The target is the ferric uptake regulation protein from Alphaproteobacteria.

Target sequence: MSSTRPTFPAPDHDHGRCAADALDHAERVCKMRAQNFTPIRRRVLQALLSSHRPLGAYELIDELATSMPRPAPITIYRALDFLIENGLVHRIESRNAYLACAHDHDAAAMVAFLICDGCGSVGEIPAAPVAQGLNAAARASGFAPKLSVVEITGTCAHCQKA

Starting minibinder sequence: GLFDVDDDDDDRDALYRLTYTGYERDEDNGVLTFGFSFFRPDGEALARVRVVVAASKPLPPSPPSERRRALRDLARSVAEFLSEVLPN

Here is the predicted structure of the unmutated complex.
Amino acid sequence: MSSTRPTFPAPDHDHGRCAADALDHAERVCKMRAQNFTPIRRRVLQALLSSHRPLGAYELIDELATSMPRPAPITIYRALDFLIENGLVHRIESRNAYLACAHDHDAAAMVAFLICDGCGSVGEIPAAPVAQGLNAAARASGFAPKLSVVEITGTCAHCQKA
Amino acid sequence: GLFDVDDDDDDRDALYRLTYTGYERDEDNGVLTFGFSFFRPDGEALARVRVVVAASKPLPPSPPSERRRALRDLARSVAEFLSEVLPN
């Protein structure tokens, strides 16, 4: 399933196969950077990979509490920061929520999230064509970009027919 | 071109229209967000777009004319991107 242009993922997308590949990728990334992929960091990533939609920090804590003692919020935020820094997790600013990266890509690469208002599904696609214009607009507005993302909220084809 | 930015809703072969809605600065989190709304030719809202930038340091802004040009170029890039990736 190497689709070059998924726009909005189907709600029944199989996250299990993606999860195994993504965890292997995370171990490789951490090894390459001499960083520790601790058990809590792994469990946070697993929880996000198993979700159909982005999770807020407290939703994530609730999910983890089903299979381990309830973690302190600071522990989870530190794990999320680590995962974001390594390009393994993306923060969805419009939802104040987090999503595991579905694709093996460079942490500096620009991505777009396609977010359905109807079902909450999120797709991720490369947004390289926007990168140069965004960089120029941010600099012209007095900002030096470090990380950029495009968030697109609309209604997926499935929800439009419902 | 095939896409209008902000103030032109007449495009003869009815591709999409993108309207720049402004930007927000979040000084506490160091985030700049550019907002757009994306419409079908008949005026029905299709999507809201937020282009979010995490920034490390403030810079002197460019003169207003250069800023406006940069925003128009960004909007054009976003509209072209959306035309290729959004479903009907």

Every structure and effect described here comes from computational prediction, with nothing measured in the lab.

## Variant 1

V52→I and A54→Y, both in the binder's fourth strand, make predicted binding stronger. I52 keeps the backbone hydrogen bond and packing with target V149, while its other side-chain contact moves from E93 to E151. Y54 stays against target L147 and adds a backbone hydrogen bond to K146. The larger side chains may help seat this strand along the target's, though their contributions cannot be separated. This variant becomes the reference.

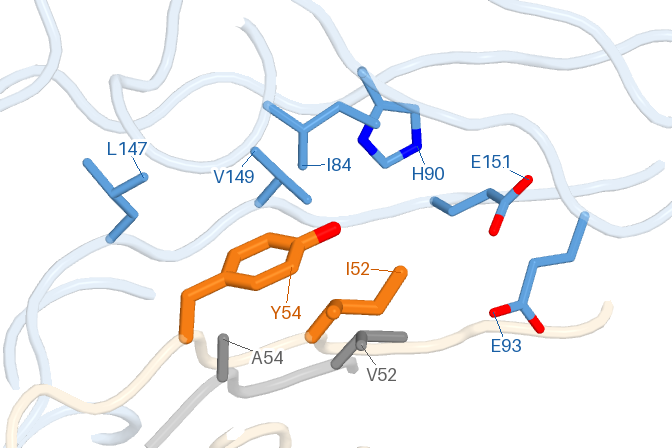
V52→I and A54→Y near target E93, L147, V149 and E151, with old side chains in gray, new ones in orange and target residues in blue. Dashes in these pictures mark polar contacts in a single prediction; some don't hold up in repeat predictions, and the text doesn't count them.

## Variant 2

With F34→V in the third strand and R67→V in the first helix, predicted affinity is about the same. V34 loses the phenylalanine's contacts with target L134, A137 and A138, while V67 rests on target A140 as arginine did. Binder L32 now reaches target A138 and binder Y23 hydrogen-bonds to target S141, perhaps offsetting this loss and a few along the fourth strand. The reference stays.

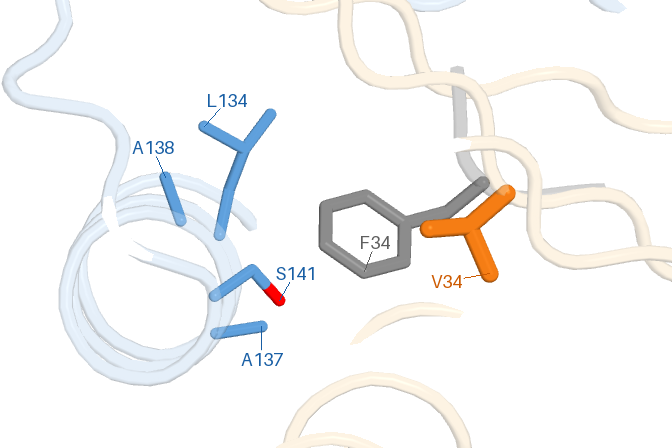
F34→V beside target L134, A137, A138 and S141.

## Variant 3

The loop replacement L59→E, combined with R67→Y, has a neutral predicted effect. L59 lies against target R139, G142, F143 and A144; glutamate retains only the A144 contact and the backbone hydrogen bond to G142. Y67 touches target S141 as well as A140. Either these shifts cancel or neither side chain matters much. Neither replacement is kept.

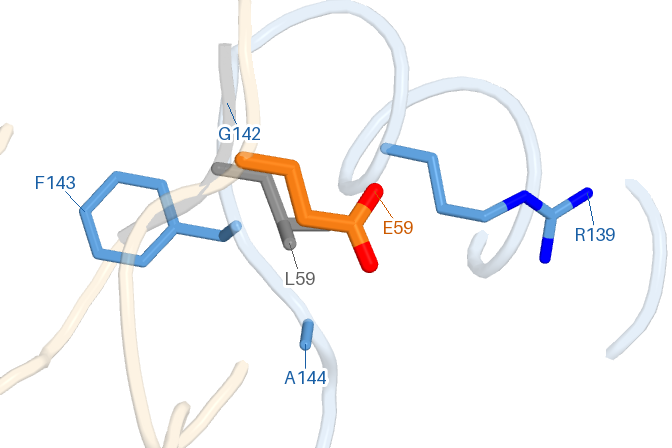
L59→E with target R139, G142, F143 and A144.

## Variant 4

L59→F alone leaves predicted binding essentially unchanged. The ring covers target G142, F143 and A144 but misses R139, and the backbone hydrogen bond to G142 persists. That bond is shared by leucine, glutamate and phenylalanine, which suggests that backbone placement counts for more here than side-chain identity. L59 is retained.

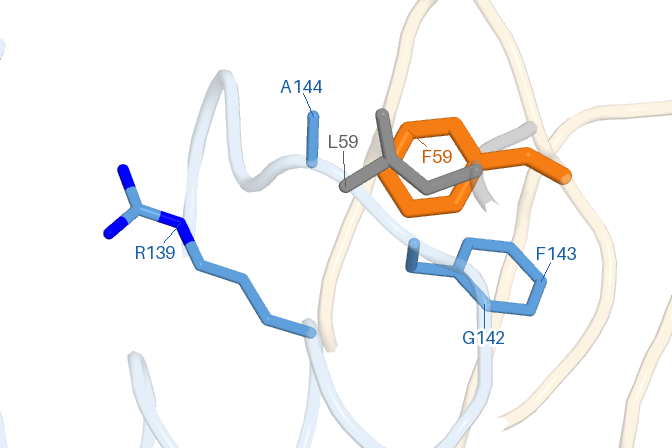
L59→F next to target R139, G142, F143 and A144.

## Variant 5

R48→D, in the fourth strand, is neither favored nor disfavored by the calculation. In the reference, R48's only steady contact is a backbone hydrogen bond to target T153, and aspartate makes it too. A main-chain interaction can survive a charge reversal, which probably explains the tolerance. The reference is unchanged.

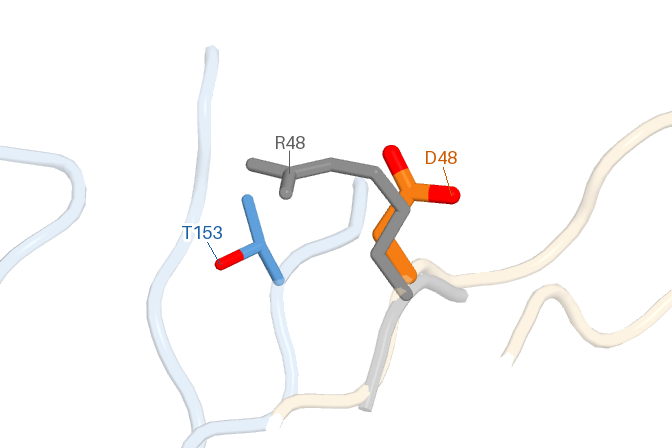
R48→D opposite target T153.

## Variant 6

Predicted affinity rises with N29→R, in a binder loop. Asparagine has no consistent contact with the target, whereas the longer, positive arginine forms a salt bridge with target E93. Binder Y54 also gains a hydrogen bond to E93. These interactions appear to outweigh two new like-charge approaches, binder R29 to target R91 and binder R40 to target R5. R29 joins the reference.

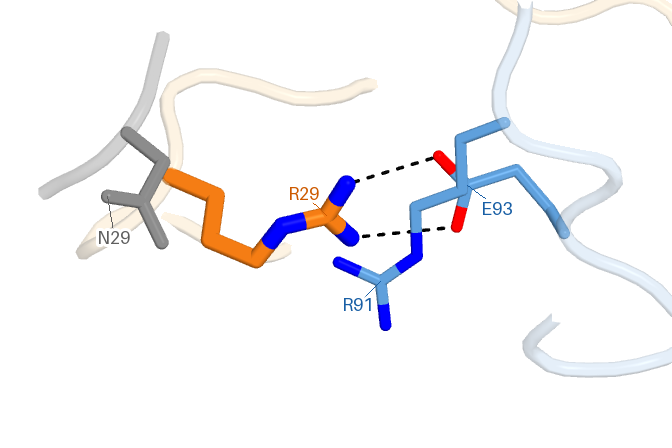
N29→R near target R91 and E93.

## Variant 7

V49→Y and R50→Q, neighbors in the fourth strand, make predicted binding much weaker. Position 49 loses its packing against target I152 and instead makes a backbone hydrogen bond to T153. Position 50 loses its backbone hydrogen bond to target E151, and its side-chain contact moves from S94 to V150. The strand pairing seems disturbed, possibly because tyrosine is too bulky for the valine's site, although either replacement could be responsible. Both are discarded.

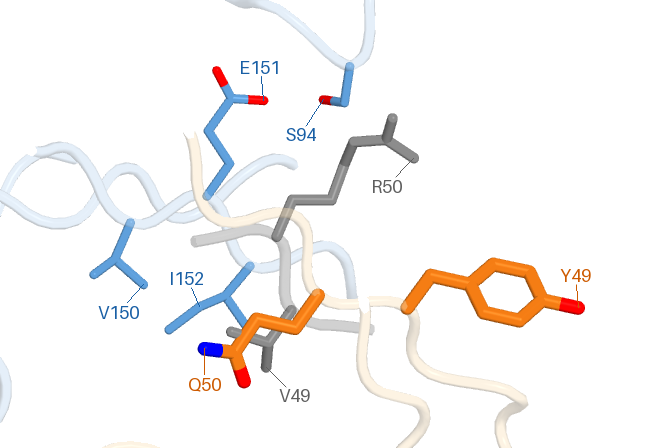
V49→Y and R50→Q among target S94, V150, E151 and I152.

## Variant 8

A47→L, also in the fourth strand, is expected to make little difference. Alanine only grazes target F8, I152 and T153, while leucine settles against F8 and I152. A larger nonpolar side chain suits those neighbors chemically, and the contacts do not explain why it brings no benefit. A47 stays.

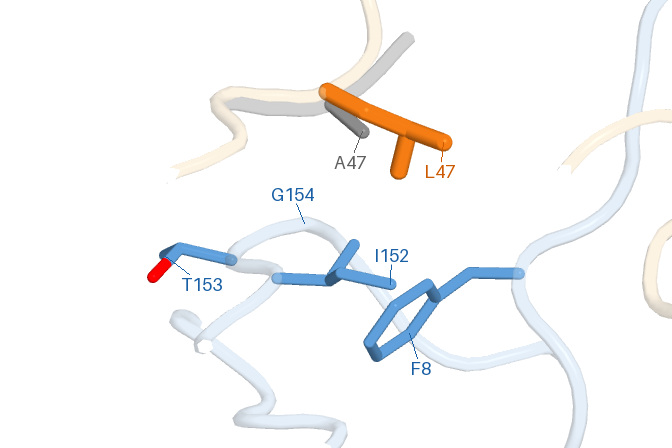
A47→L with target F8, I152, T153 and G154.

## Variant 9

For the loop replacements R29→A and L86→V, the predicted effect is negative. Alanine gives up the salt bridge to target E93, and the shorter valine no longer reaches target F8. A new salt bridge between binder R50 and target E151 does not make up the difference. The earlier gain from R29 makes its removal a likely cause, but V86 may contribute. The reference stands.

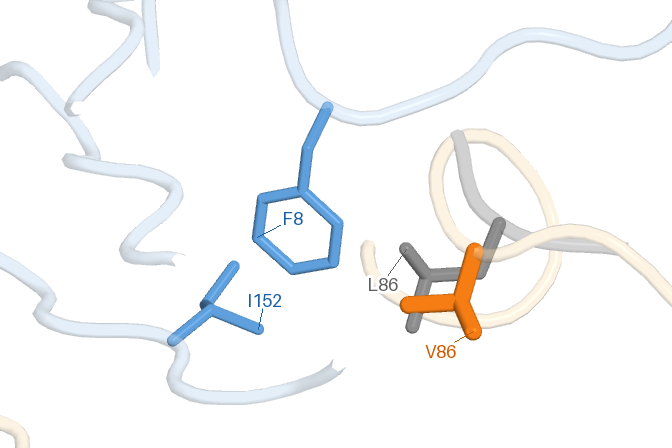
L86→V near target F8 and I152.

## Variant 10

R40→Q in a loop and Y54→E in the fourth strand are together disfavored by the calculation. Q40 removes a like-charge approach to target R5 and only brushes that region. E54 keeps both backbone hydrogen bonds and gains a salt bridge to target K146, but loses tyrosine's hydrogen bond and packing with E93. The tyrosine's contacts may be worth more than the improved charge pairing, though neither replacement is tested alone. Neither is adopted.

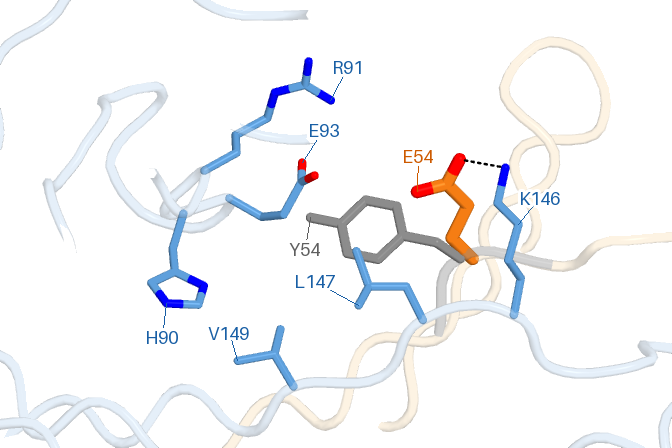
Y54→E with target H90, R91, E93, K146, L147 and V149.

## Variant 11

Predicted affinity falls when L32→F, in the third strand, accompanies I52→L. F32 contacts target F143 just as leucine does. L52 retains isoleucine's contacts with target E93, V149 and E151, including the backbone hydrogen bond to V149. The unchanged partners leave the decline unexplained, although isoleucine's β-branched shape generally suits strands better than leucine's. The reference keeps L32 and I52.

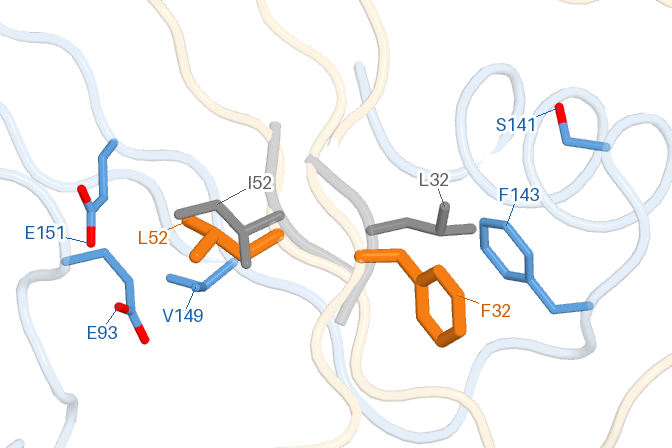
L32→F and I52→L near target E93, S141, F143, V149 and E151.

## Variant 12

V51→A in the fourth strand, with P58→I in the following loop, is expected to help. A51 still touches target L134 but no longer V150. Where proline merely skims target G142, I58 lies against F143, a good nonpolar partner. Binder L32 and P61 gain contacts with target A138 and S141, respectively, while binder V49 loses target I152 and binder L59 loses packing on target R139 and G142. The gain could reflect better coverage of F143, a slight resettling around the smaller alanine, or both. This variant is the new reference.

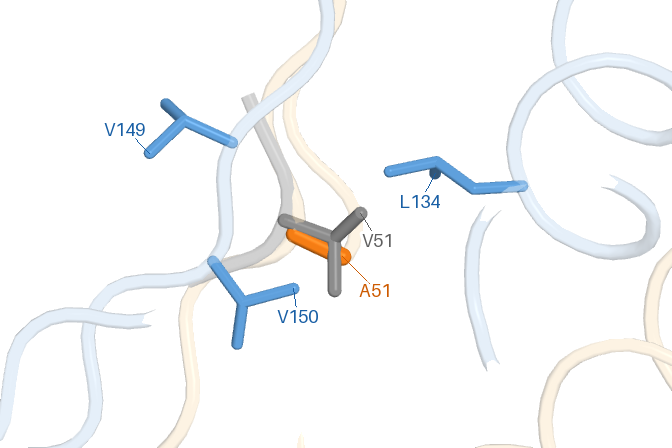
V51→A beside target L134, V149 and V150.

## Variant 13

Pairing R29→L with F34→W weakens predicted binding. Leucine cannot form the salt bridge to target E93 and finds no lasting contact. Tryptophan keeps target L134 and A137 and extends to A138, and binder R50 again pairs with target E151. Both variants that remove R29 fare worse, pointing to the lost salt bridge, though a cost from tryptophan's bulk cannot be excluded. R29 and F34 remain.

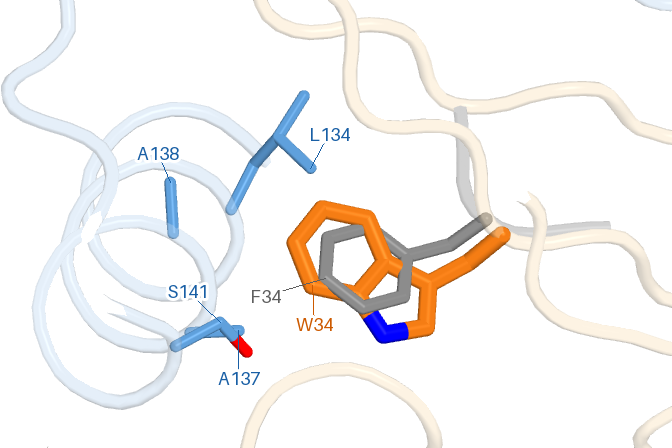
F34→W against target L134, A137, A138 and S141.

## Variant 14

R48→D together with R67→I produces no clear change in predicted affinity. In the present reference, R48 forms a salt bridge with target D117 and lies against T153; aspartate loses both but preserves the backbone hydrogen bond to T153. I67 takes over arginine's contact with target A140. The salt bridge therefore seems dispensable, and position 67 again looks permissive. The reference is retained.

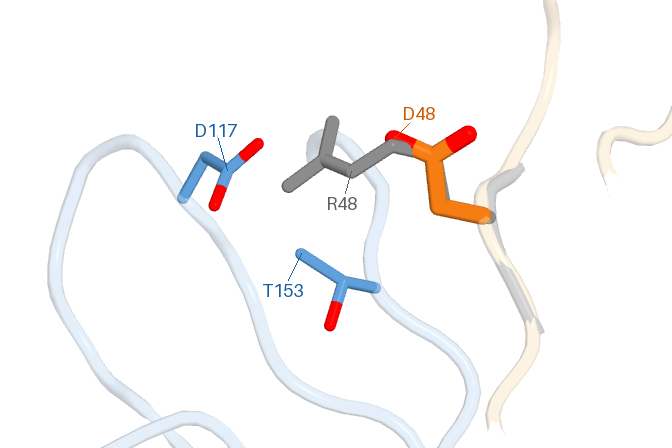
R48→D near target D117 and T153.

## Variant 15

The fourth-strand replacements I52→Q and S56→K are expected to hurt. Q52 keeps the backbone hydrogen bond to target V149 and the contact with E93, but stops packing against V149 and E151. K56 retains the backbone pairing with target A144 and lies along A144 and K146, yet loses serine's additional hydrogen bond to the A144 backbone. Lost packing, the missing bond or two nearby lysines could each be costly. Neither replacement is carried forward.

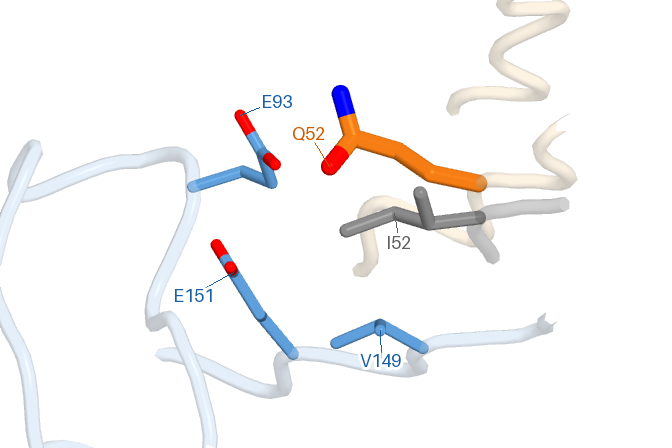
I52→Q with target E93, V149 and E151.

## Variant 16

A47→L, now on the updated reference, leaves predicted binding about level. Alanine lightly touches target I152 and T153, whereas leucine reaches P6, F8 and I152. Meanwhile, binder L86 loses target F8 and binder F81 loses target P126, so leucine may mostly redistribute packing. The reference keeps alanine.

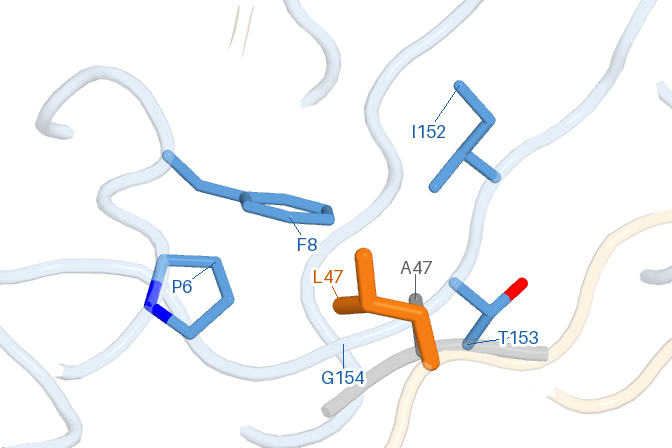
A47→L among target P6, F8, I152, T153 and G154.

## What the predictions favor

The best design is variant 12, carrying N29→R, V51→A, V52→I, A54→Y and P58→I. Its predicted binding is much stronger than that of the starting design, and its interface is modelled with confidence.

Final sequence: GLFDVDDDDDDRDALYRLTYTGYERDEDRGVLTFGFSFFRPDGEALARVRAIVYASKILPPSPPSERRRALRDLARSVAEFLSEVLPN

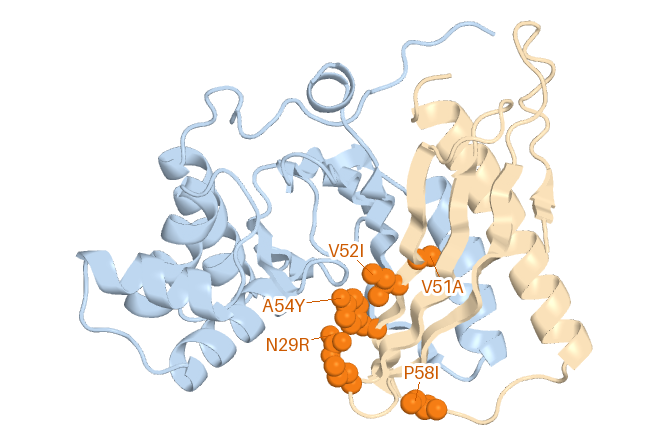
The final complex, with the target in pale blue, the binder in pale orange and side chains that differ from the start as orange spheres.

The predictions favor a binder whose fourth strand pairs with the target's backbone from A144 to T153. Along that strand, the best design has small nonpolar residues at 49 and 51, isoleucine at 52 and tyrosine at 54. Target E93 is well served by a positive side chain at binder 29, alongside the hydrogen bond from Y54.

Nonpolar side chains supply much of the remaining interface. Binder L32 and I58 cover target F143, and binder F34, V53 and L74 meet the target helix around L134, A137 and A138. Binder F81, L82 and V85, never varied, cover the target patch that includes I125, V130 and I152. Binder positions 47, 48, 59 and 67 tolerate the replacements tried without gaining from them.

The calculations argue most strongly against disturbing the strand at 49 and 50. They also disfavor variants that remove R29, put glutamate at 54, or replace I52 with leucine or glutamine, although each of these comes with a second replacement that may share the cost.